Side-chain replacements in a nanobody against an Actinomadura mCpol domain

The site on the target, an mCpol domain-containing protein from Actinomadura, posed a mixed chemical problem. Its largely helical surface set aromatic rings among acidic and basic side chains, with loops alongside. A binder had to cover the nonpolar parts without stranding polar groups away from water. All structures and binding effects described here came from computation, not from measurement.

Target sequence: MMYAHFDGDDIGPKLELMLLDDDDDSARSYSHSISQALAWVREYMTNKGATVVVAGGDDLVARWPSNFVTIDDIEYMRSGFFETCGRTLSVGVGSRASEAASNLRRAKLQGKNQIVSAVVSFNQG

Starting nanobody: QVQLQESGGGLVQAGGSLRLSCVASGRTSILNAIVWFRQAPGKERKFVAAINRKGTLYAESVKGRFTISRDNAKNTVHLQMNSLKPEDTAVYYCHSTSIDPRDSYWGKGTQVTVSS

The two are predicted to dock like this:
Amino acid sequence: MMYAHFDGDDIGPKLELMLLDDDDDSARSYSHSISQALAWVREYMTNKGATVVVAGGDDLVARWPSNFVTIDDIEYMRSGFFETCGRTLSVGVGSRASEAASNLRRAKLQGKNQIVSAVVSFNQG
Amino acid sequence: QVQLQESGGGLVQAGGSLRLSCVASGRTSILNAIVWFRQAPGKERKFVAAINRKGTLYAESVKGRFTISRDNAKNTVHLQMNSLKPEDTAVYYCHSTSIDPRDSYWGKGTQVTVSS
Repeated sequence: MMYAHFDGDDIGPKLELMLLDDDDDSARSYSHSISQALAWVREYMTNKGATVVVAGGDDLVARWPSNFVTIDDIEYMRSGFFETCGRTLSVGVGSRASEAASNLRRAKLQGKNQIVSAVVSFNQG
Repeated sequence: QVQLQESGGGLVQAGGSLRLSCVASGRTSILNAIVWFRQAPGKERKFVAAINRKGTLYAESVKGRFTISRDNAKNTVHLQMNSLKPEDTAVYYCHSTSIDPRDSYWGKGTQVTVSS
């Protein structure tokens, strides 16, 4: 069983700045694009046979049996998120939810916009 | 209403370099980002790199070797591919969507062949 925790990078700070600048039309459009991007990621994961465990406003936790979702799939989902809303998606991958969360934390501390996984066979495809 | 055209592919020895271009024409103001994908024979299309107005994204297999850049004046995105390996052999496609992801646009592709 594999787990991933996806989290949008700097989603809140960008939205907050738009509201501080009284640009609520941009804030509305941006918020909608984040929602669309996450919805697309959720649908992609479900279509690959994964189970969505948590779906937040800018994050997602999913699990799947080995080999259902590959590193190429995660990179594809990161590209679709980026293409849809313009923000990057950091991802932590592990064999347990806690390991995925820890790897996501490391991705965020290491500069965001990356995948961190300790599972060698997953990283090699 | 949007047309994408790739160029710059060819045959190169391992360790060599190529520079791909993707030129966008038509109603390009509706585009969010330009994305490069590649497809090797008998395999699925895979993400390579992407660029928008604010940043870039790279597949792990190409980080440090490939650089994506944008020439806004010419509506052109470049993919500089260095330290090429035989596994980089593929047809390279550029792709874009509007704000609505159902509006997607693909180029016809450019062949890159890396011999060892």

Numbering ran sequentially along each chain, not by an antibody scheme. In the starting model, binder A50, N52 and L57 in CDR2 gathered around target F82, while binder A33, V35, H95 and T97 met target E83. From the binder's framework, F37 lay against target Y76, F47 against target E75 and S79, and K46 formed a salt bridge with target D72.

1. When N52->R was put into the binder, predicted affinity fell far below that of the starting design. The CDR2 asparagine had rested on target F82 and hydrogen-bonded to the backbone of target G86. Arginine bonded to the backbone of target E83 instead, and the pose shifted, costing the hydrogen bonds from binder N32 to target E83 and binder T56 to target N113. The longer side chain apparently did not fit the original arrangement.

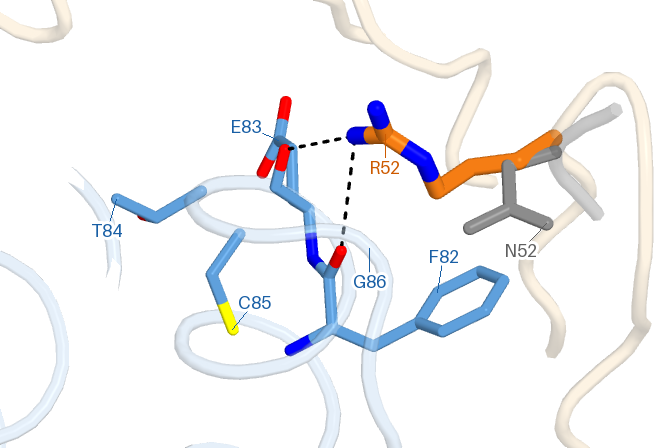
N52->R near target F82, E83 and G86, with the old side chain gray, the new one orange and target residues blue. Dashes in these pictures mark polar contacts in a single prediction; only those that persist from model to model count as bonds in the text.

2. Summed up briefly, the prediction for A33->I, N52->Y, K54->G and I99->S together was far worse than for the start. Binder A33 had touched target E83, N52 had engaged target F82 and G86, K54 had sat near the like-charged target K14, and I99 had lacked a stable contact. The mutant could not be placed reliably. Added bulk at 33 or 52 was a plausible cause, but no replacement was isolated.

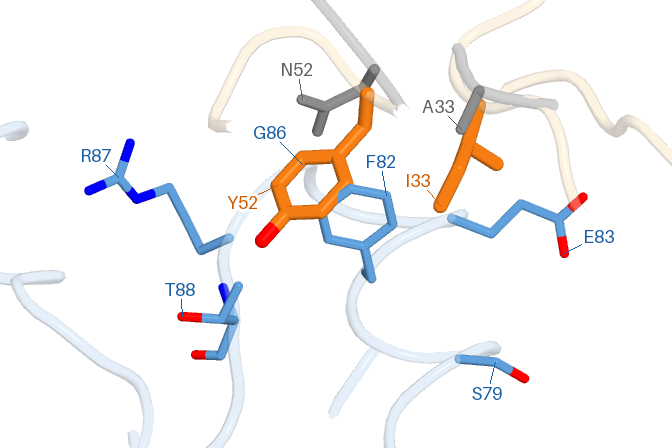
N52->Y and A33->I laid onto the earlier pose, near target F82, E83 and G86.

3. The annotation for I51->L was strongly affinity-reducing, as predicted against the start. This CDR2 isoleucine had only grazed target F82, yet its isomer left no dependable binding pose. The contacts did not explain the loss, though the β-branched side chain may have supported the loop's shape.

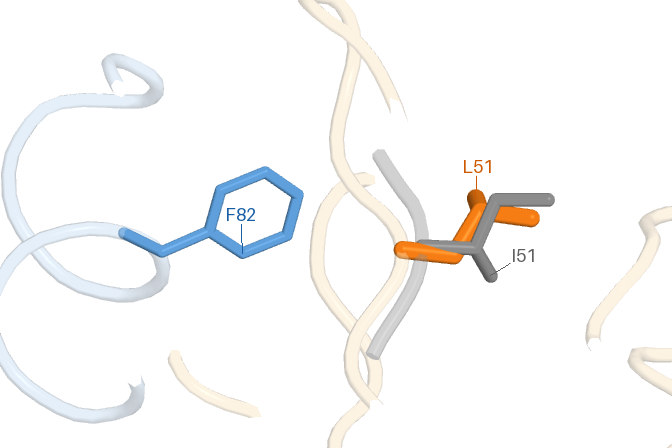
I51->L laid onto the earlier pose, beside target F82.

4. Binding was examined for the L57->Q mutant, and the computed result was a large loss relative to the start. The CDR2 leucine had lain across target R78, S79 and F82, whereas glutamine gave no trustworthy pose. An amide is costly to remove from water and was probably a poor cover for this patch.

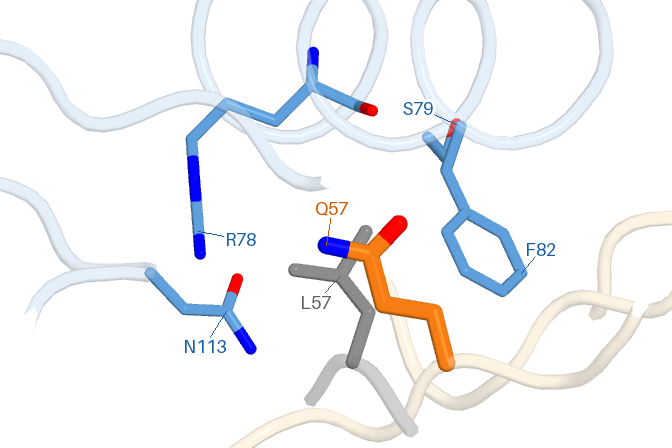
L57->Q with target R78, S79, F82 and N113.

5. With G55->N in the binder, predicted affinity rose above that of the start. Glycine at this CDR2 position had scarcely reached target F82, while asparagine packed against both F82 and target T88. The added side chain seemed to extend the contact around the ring. This mutant became the best design so far, and N55 was carried forward.

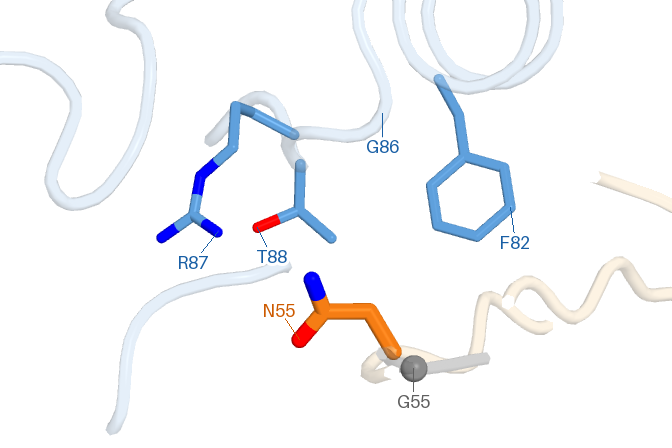
G55->N with target F82, G86, R87 and T88.

6. The short verdict on A50->V was far worse predicted binding than the best design so far. The CDR2 alanine had placed its methyl group against target F82, and valine yielded no convincing complex. Valine is more hydrophobic, but there was probably no room for its extra methyl groups.

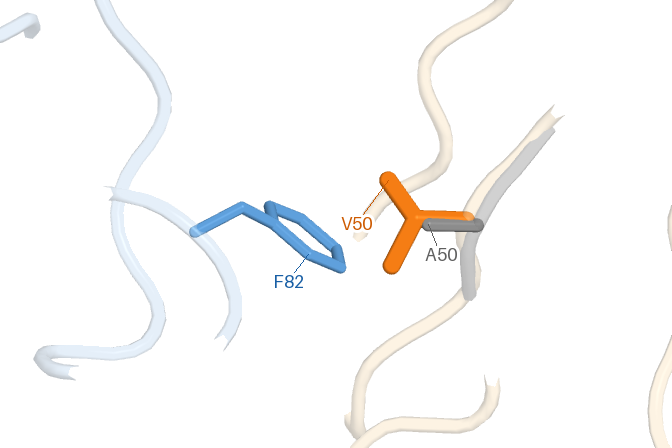
A50->V laid onto the earlier pose, beside target F82.

7. The set I51->F, N52->F, A59->N and H95->R was annotated as sharply lowering predicted affinity relative to the best design so far. Binder I51 and A59 had made only glancing contacts, with target F82 and E75 respectively, but N52 had hydrogen-bonded to target G86 and H95 to target E83. No reliable pose emerged. Lost hydrogen bonds or crowding in CDR2 could each have contributed.

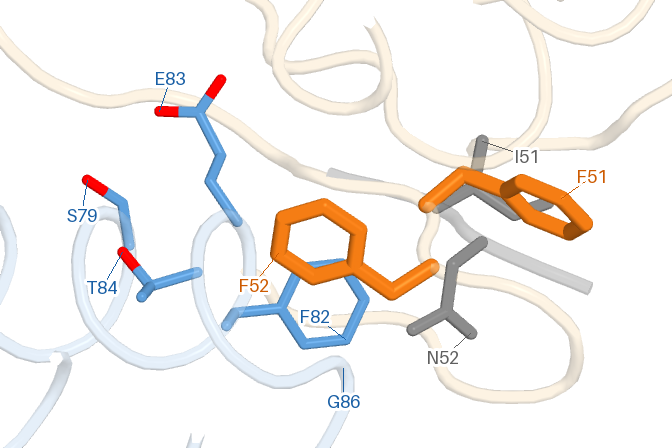
N52->F and I51->F laid onto the earlier pose, near target F82, E83 and G86.

8. For A33->L, N55->S, L57->K and Y58->N, modelled binding showed a large loss against the best design so far. In that design, binder A33, N55 and L57 had all leaned on target F82, and Y58 had brushed target R78. The mutant's placement was uncertain. Lysine at 57 would have brought positive charge near target R78, and the loss echoed that with glutamine, but the other replacements could have shared responsibility.

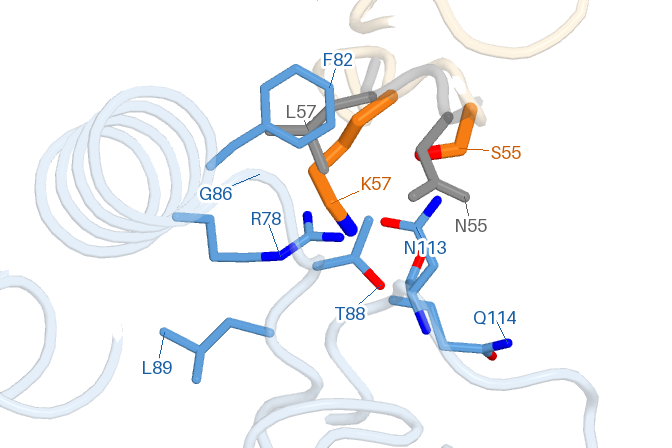
L57->K and N55->S laid onto the earlier pose, near target R78, F82 and T88.

9. When N32->I, K54->E, T97->L and P101->G went into the best design so far, predicted affinity rose. Binder K54 had held no steady contact in that design, whereas E54 formed salt bridges with target K14 and R87. In CDR3, T97 had only skimmed target E83, while L97 packed on it and hydrogen-bonded to it through the binder's backbone. Binder I32 lightly touched target F82, E83, T84 and G86, and position 101 stayed unengaged. Positions 54 and 97 looked the likeliest contributors, though neither was tested alone. All four replacements were carried forward.

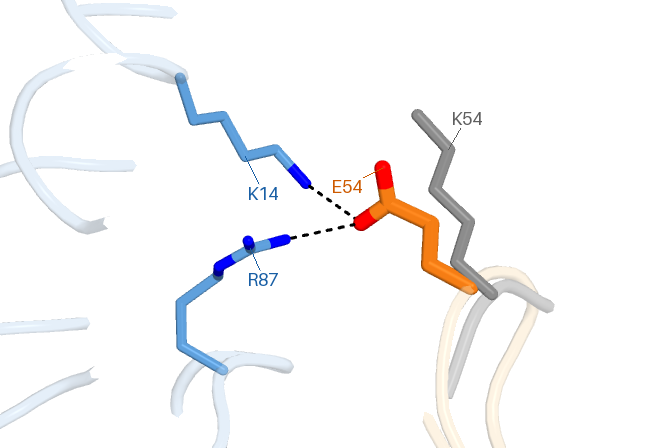
K54->E with target K14 and R87.

10. In a word, the prediction for D100->H was neutral. Aspartate and histidine alike made only marginal contact with target Q36, so the acidic group at this CDR3 position seemed to matter little. The best design so far kept D100.

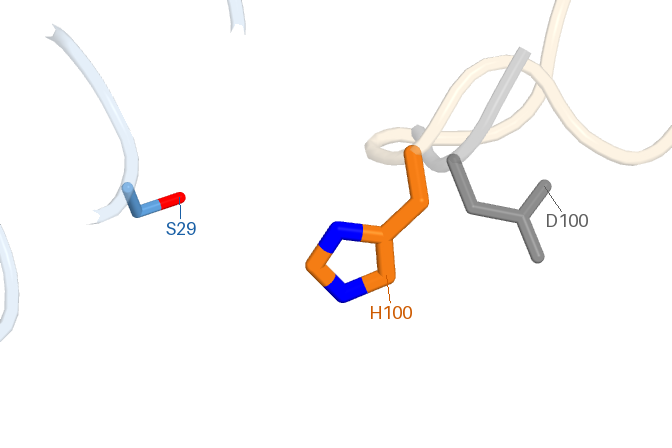
D100->H with target S29.

11. The annotation for A59->V was affinity-reducing in the prediction. Alanine in CDR2 had just reached target E75, and valine packed against it, so closer contact did not mean better binding. Nonpolar bulk may have hindered hydration of the carboxylate. The best design so far retained A59.

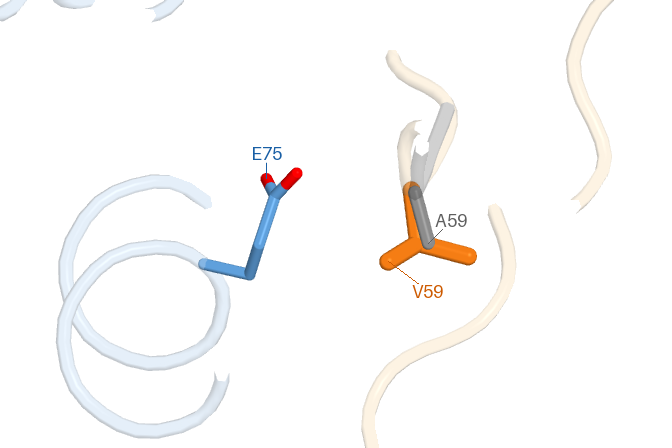
A59->V beside target E75.

12. Binding was computed for I34->M, E54->K, T56->A and L97->T, and the result was a loss relative to the best design so far. Returning to lysine at 54 removed the salt bridges with target K14 and R87. Threonine at 97 still hydrogen-bonded to target E83 but lacked leucine's packing. Binder A56 preserved the backbone hydrogen bond to target N113, and neither residue at 34 engaged the target. This supported the reading of mutant 9 without separating 54 from 97.

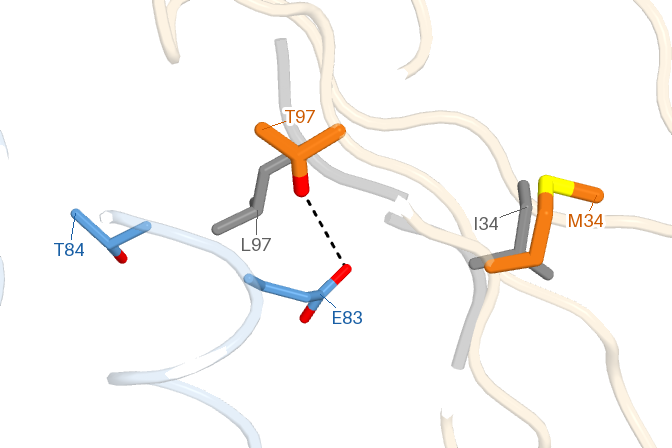
L97->T and I34->M with target E83 and T84.

13. Putting E54->K, N55->I, L97->I and R102->L into the best design so far made predicted affinity fall steeply. Binder E54 had paired with target K14 and R87, N55 had covered target F82 and T88, and L97 had held target E83, while R102 had no regular partner. The new contacts could not be established. Charge reversal at 54 and β-branching at 55 or 97 were all possible causes.

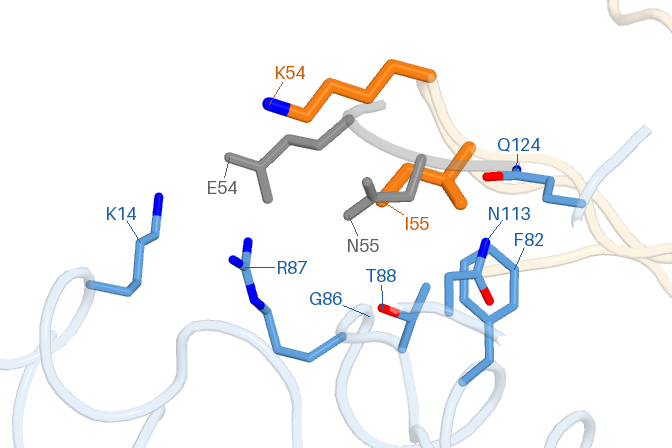
N55->I and E54->K with target K14, F82, R87 and T88.

14. One word covered the predicted effect of I32->A: neutral. Shortening this CDR1 side chain removed its faint contacts with target F82, E83, T84 and G86 at no evident cost. That suggested the isoleucine's contacts had supplied little of the gain in mutant 9. I32 stayed in the best design so far.

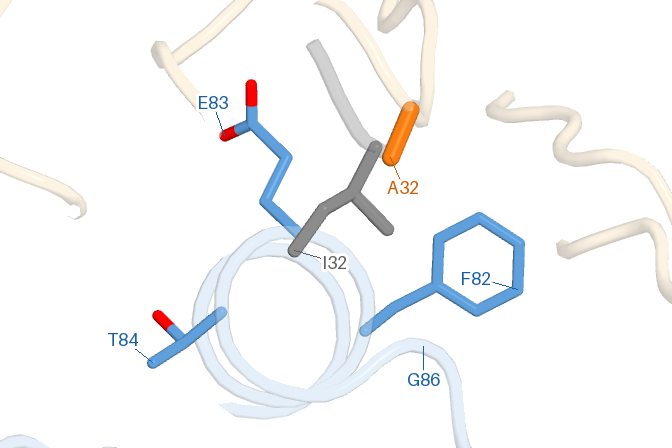
I32->A with target F82, E83, T84 and G86.

15. The combination V35->N, T56->A, S96->N and L97->F was annotated as strongly affinity-reducing, as modelled against the best design so far. Binder N35 traded valine's packing on target E83 for a hydrogen bond, and N96 also bonded to E83, which serine had hardly touched. Binder F97 kept leucine's contacts and reached target G80, and A56 kept the backbone bond to target N113. However, binder H95 lost its hydrogen bond to E83. The new donors may have displaced a better arrangement while paying to shed water, although no single cause was isolated.

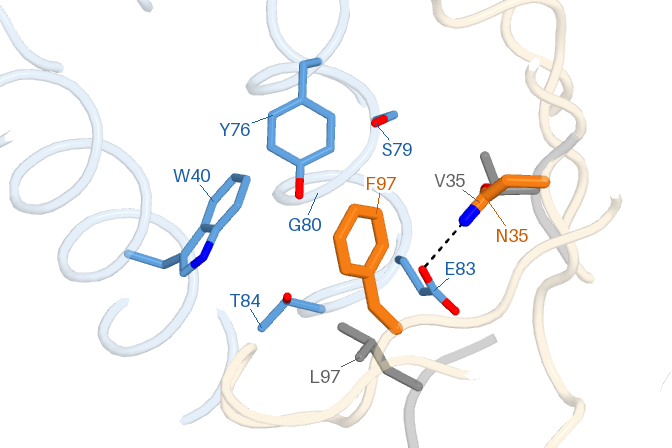
L97->F and V35->N with target Y76, G80, E83 and T84.

16. Examination of N52->W gave a large loss in predicted binding relative to the best design so far. Asparagine had fitted against target F82 while bonding to the G86 backbone, and tryptophan produced no credible pose. Every replacement tried here was larger and appeared in a far poorer mutant, consistent with a tight space suited to a short hydrogen-bond donor.

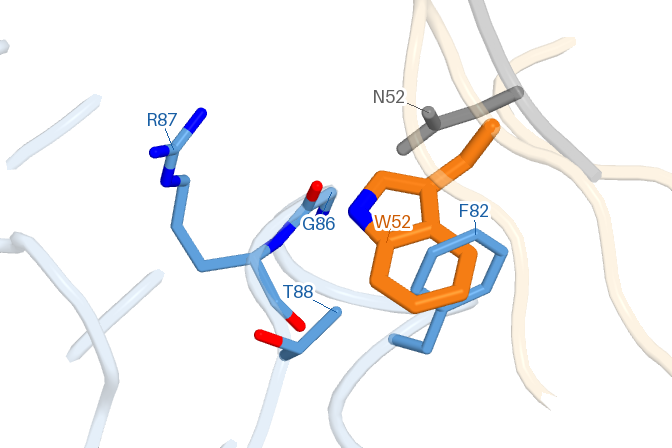
N52->W laid onto the earlier pose, near target F82, G86, R87 and T88.

The overall best design was mutant 9, which carried N32->I, K54->E, G55->N, T97->L and P101->G. It was predicted to bind far better than the start, and its interface was modelled with confidence.

Final sequence: QVQLQESGGGLVQAGGSLRLSCVASGRTSILIAIVWFRQAPGKERKFVAAINRENTLYAESVKGRFTISRDNAKNTVHLQMNSLKPEDTAVYYCHSLSIDGRDSYWGKGTQVTVSS

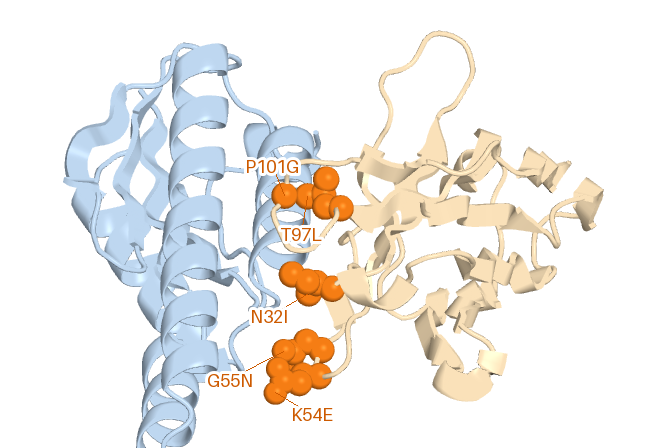
The whole final complex, with the target pale blue, the binder pale orange and side chains differing from the start as orange spheres.

The predictions favored a close fit around target F82: a small side chain at binder position 50, asparagine at 52 reaching the target G86 backbone, asparagine at 55 extending to target T88, and nonpolar leucine at 57, with isoleucine retained at 51. Around target E83, they favored nonpolar packing from binder A33, V35 and L97, plus hydrogen bonds from H95 and the L97 backbone. An acidic side chain at binder 54 suited target K14 and R87, although its benefit was never separated from that of L97. Binder F37, K46 and F47, and the backbone bonds from T56 and E60, completed the interface but were not individually tested.

Binder positions 32 and 100 tolerated the single replacements tried. The predictions disfavored extra bulk at binder 50, 52 and 59 and polarity at 57. Less certainly, they also argued against positive charge at binder 54 and against crowding target E83 with additional hydrogen-bond donors.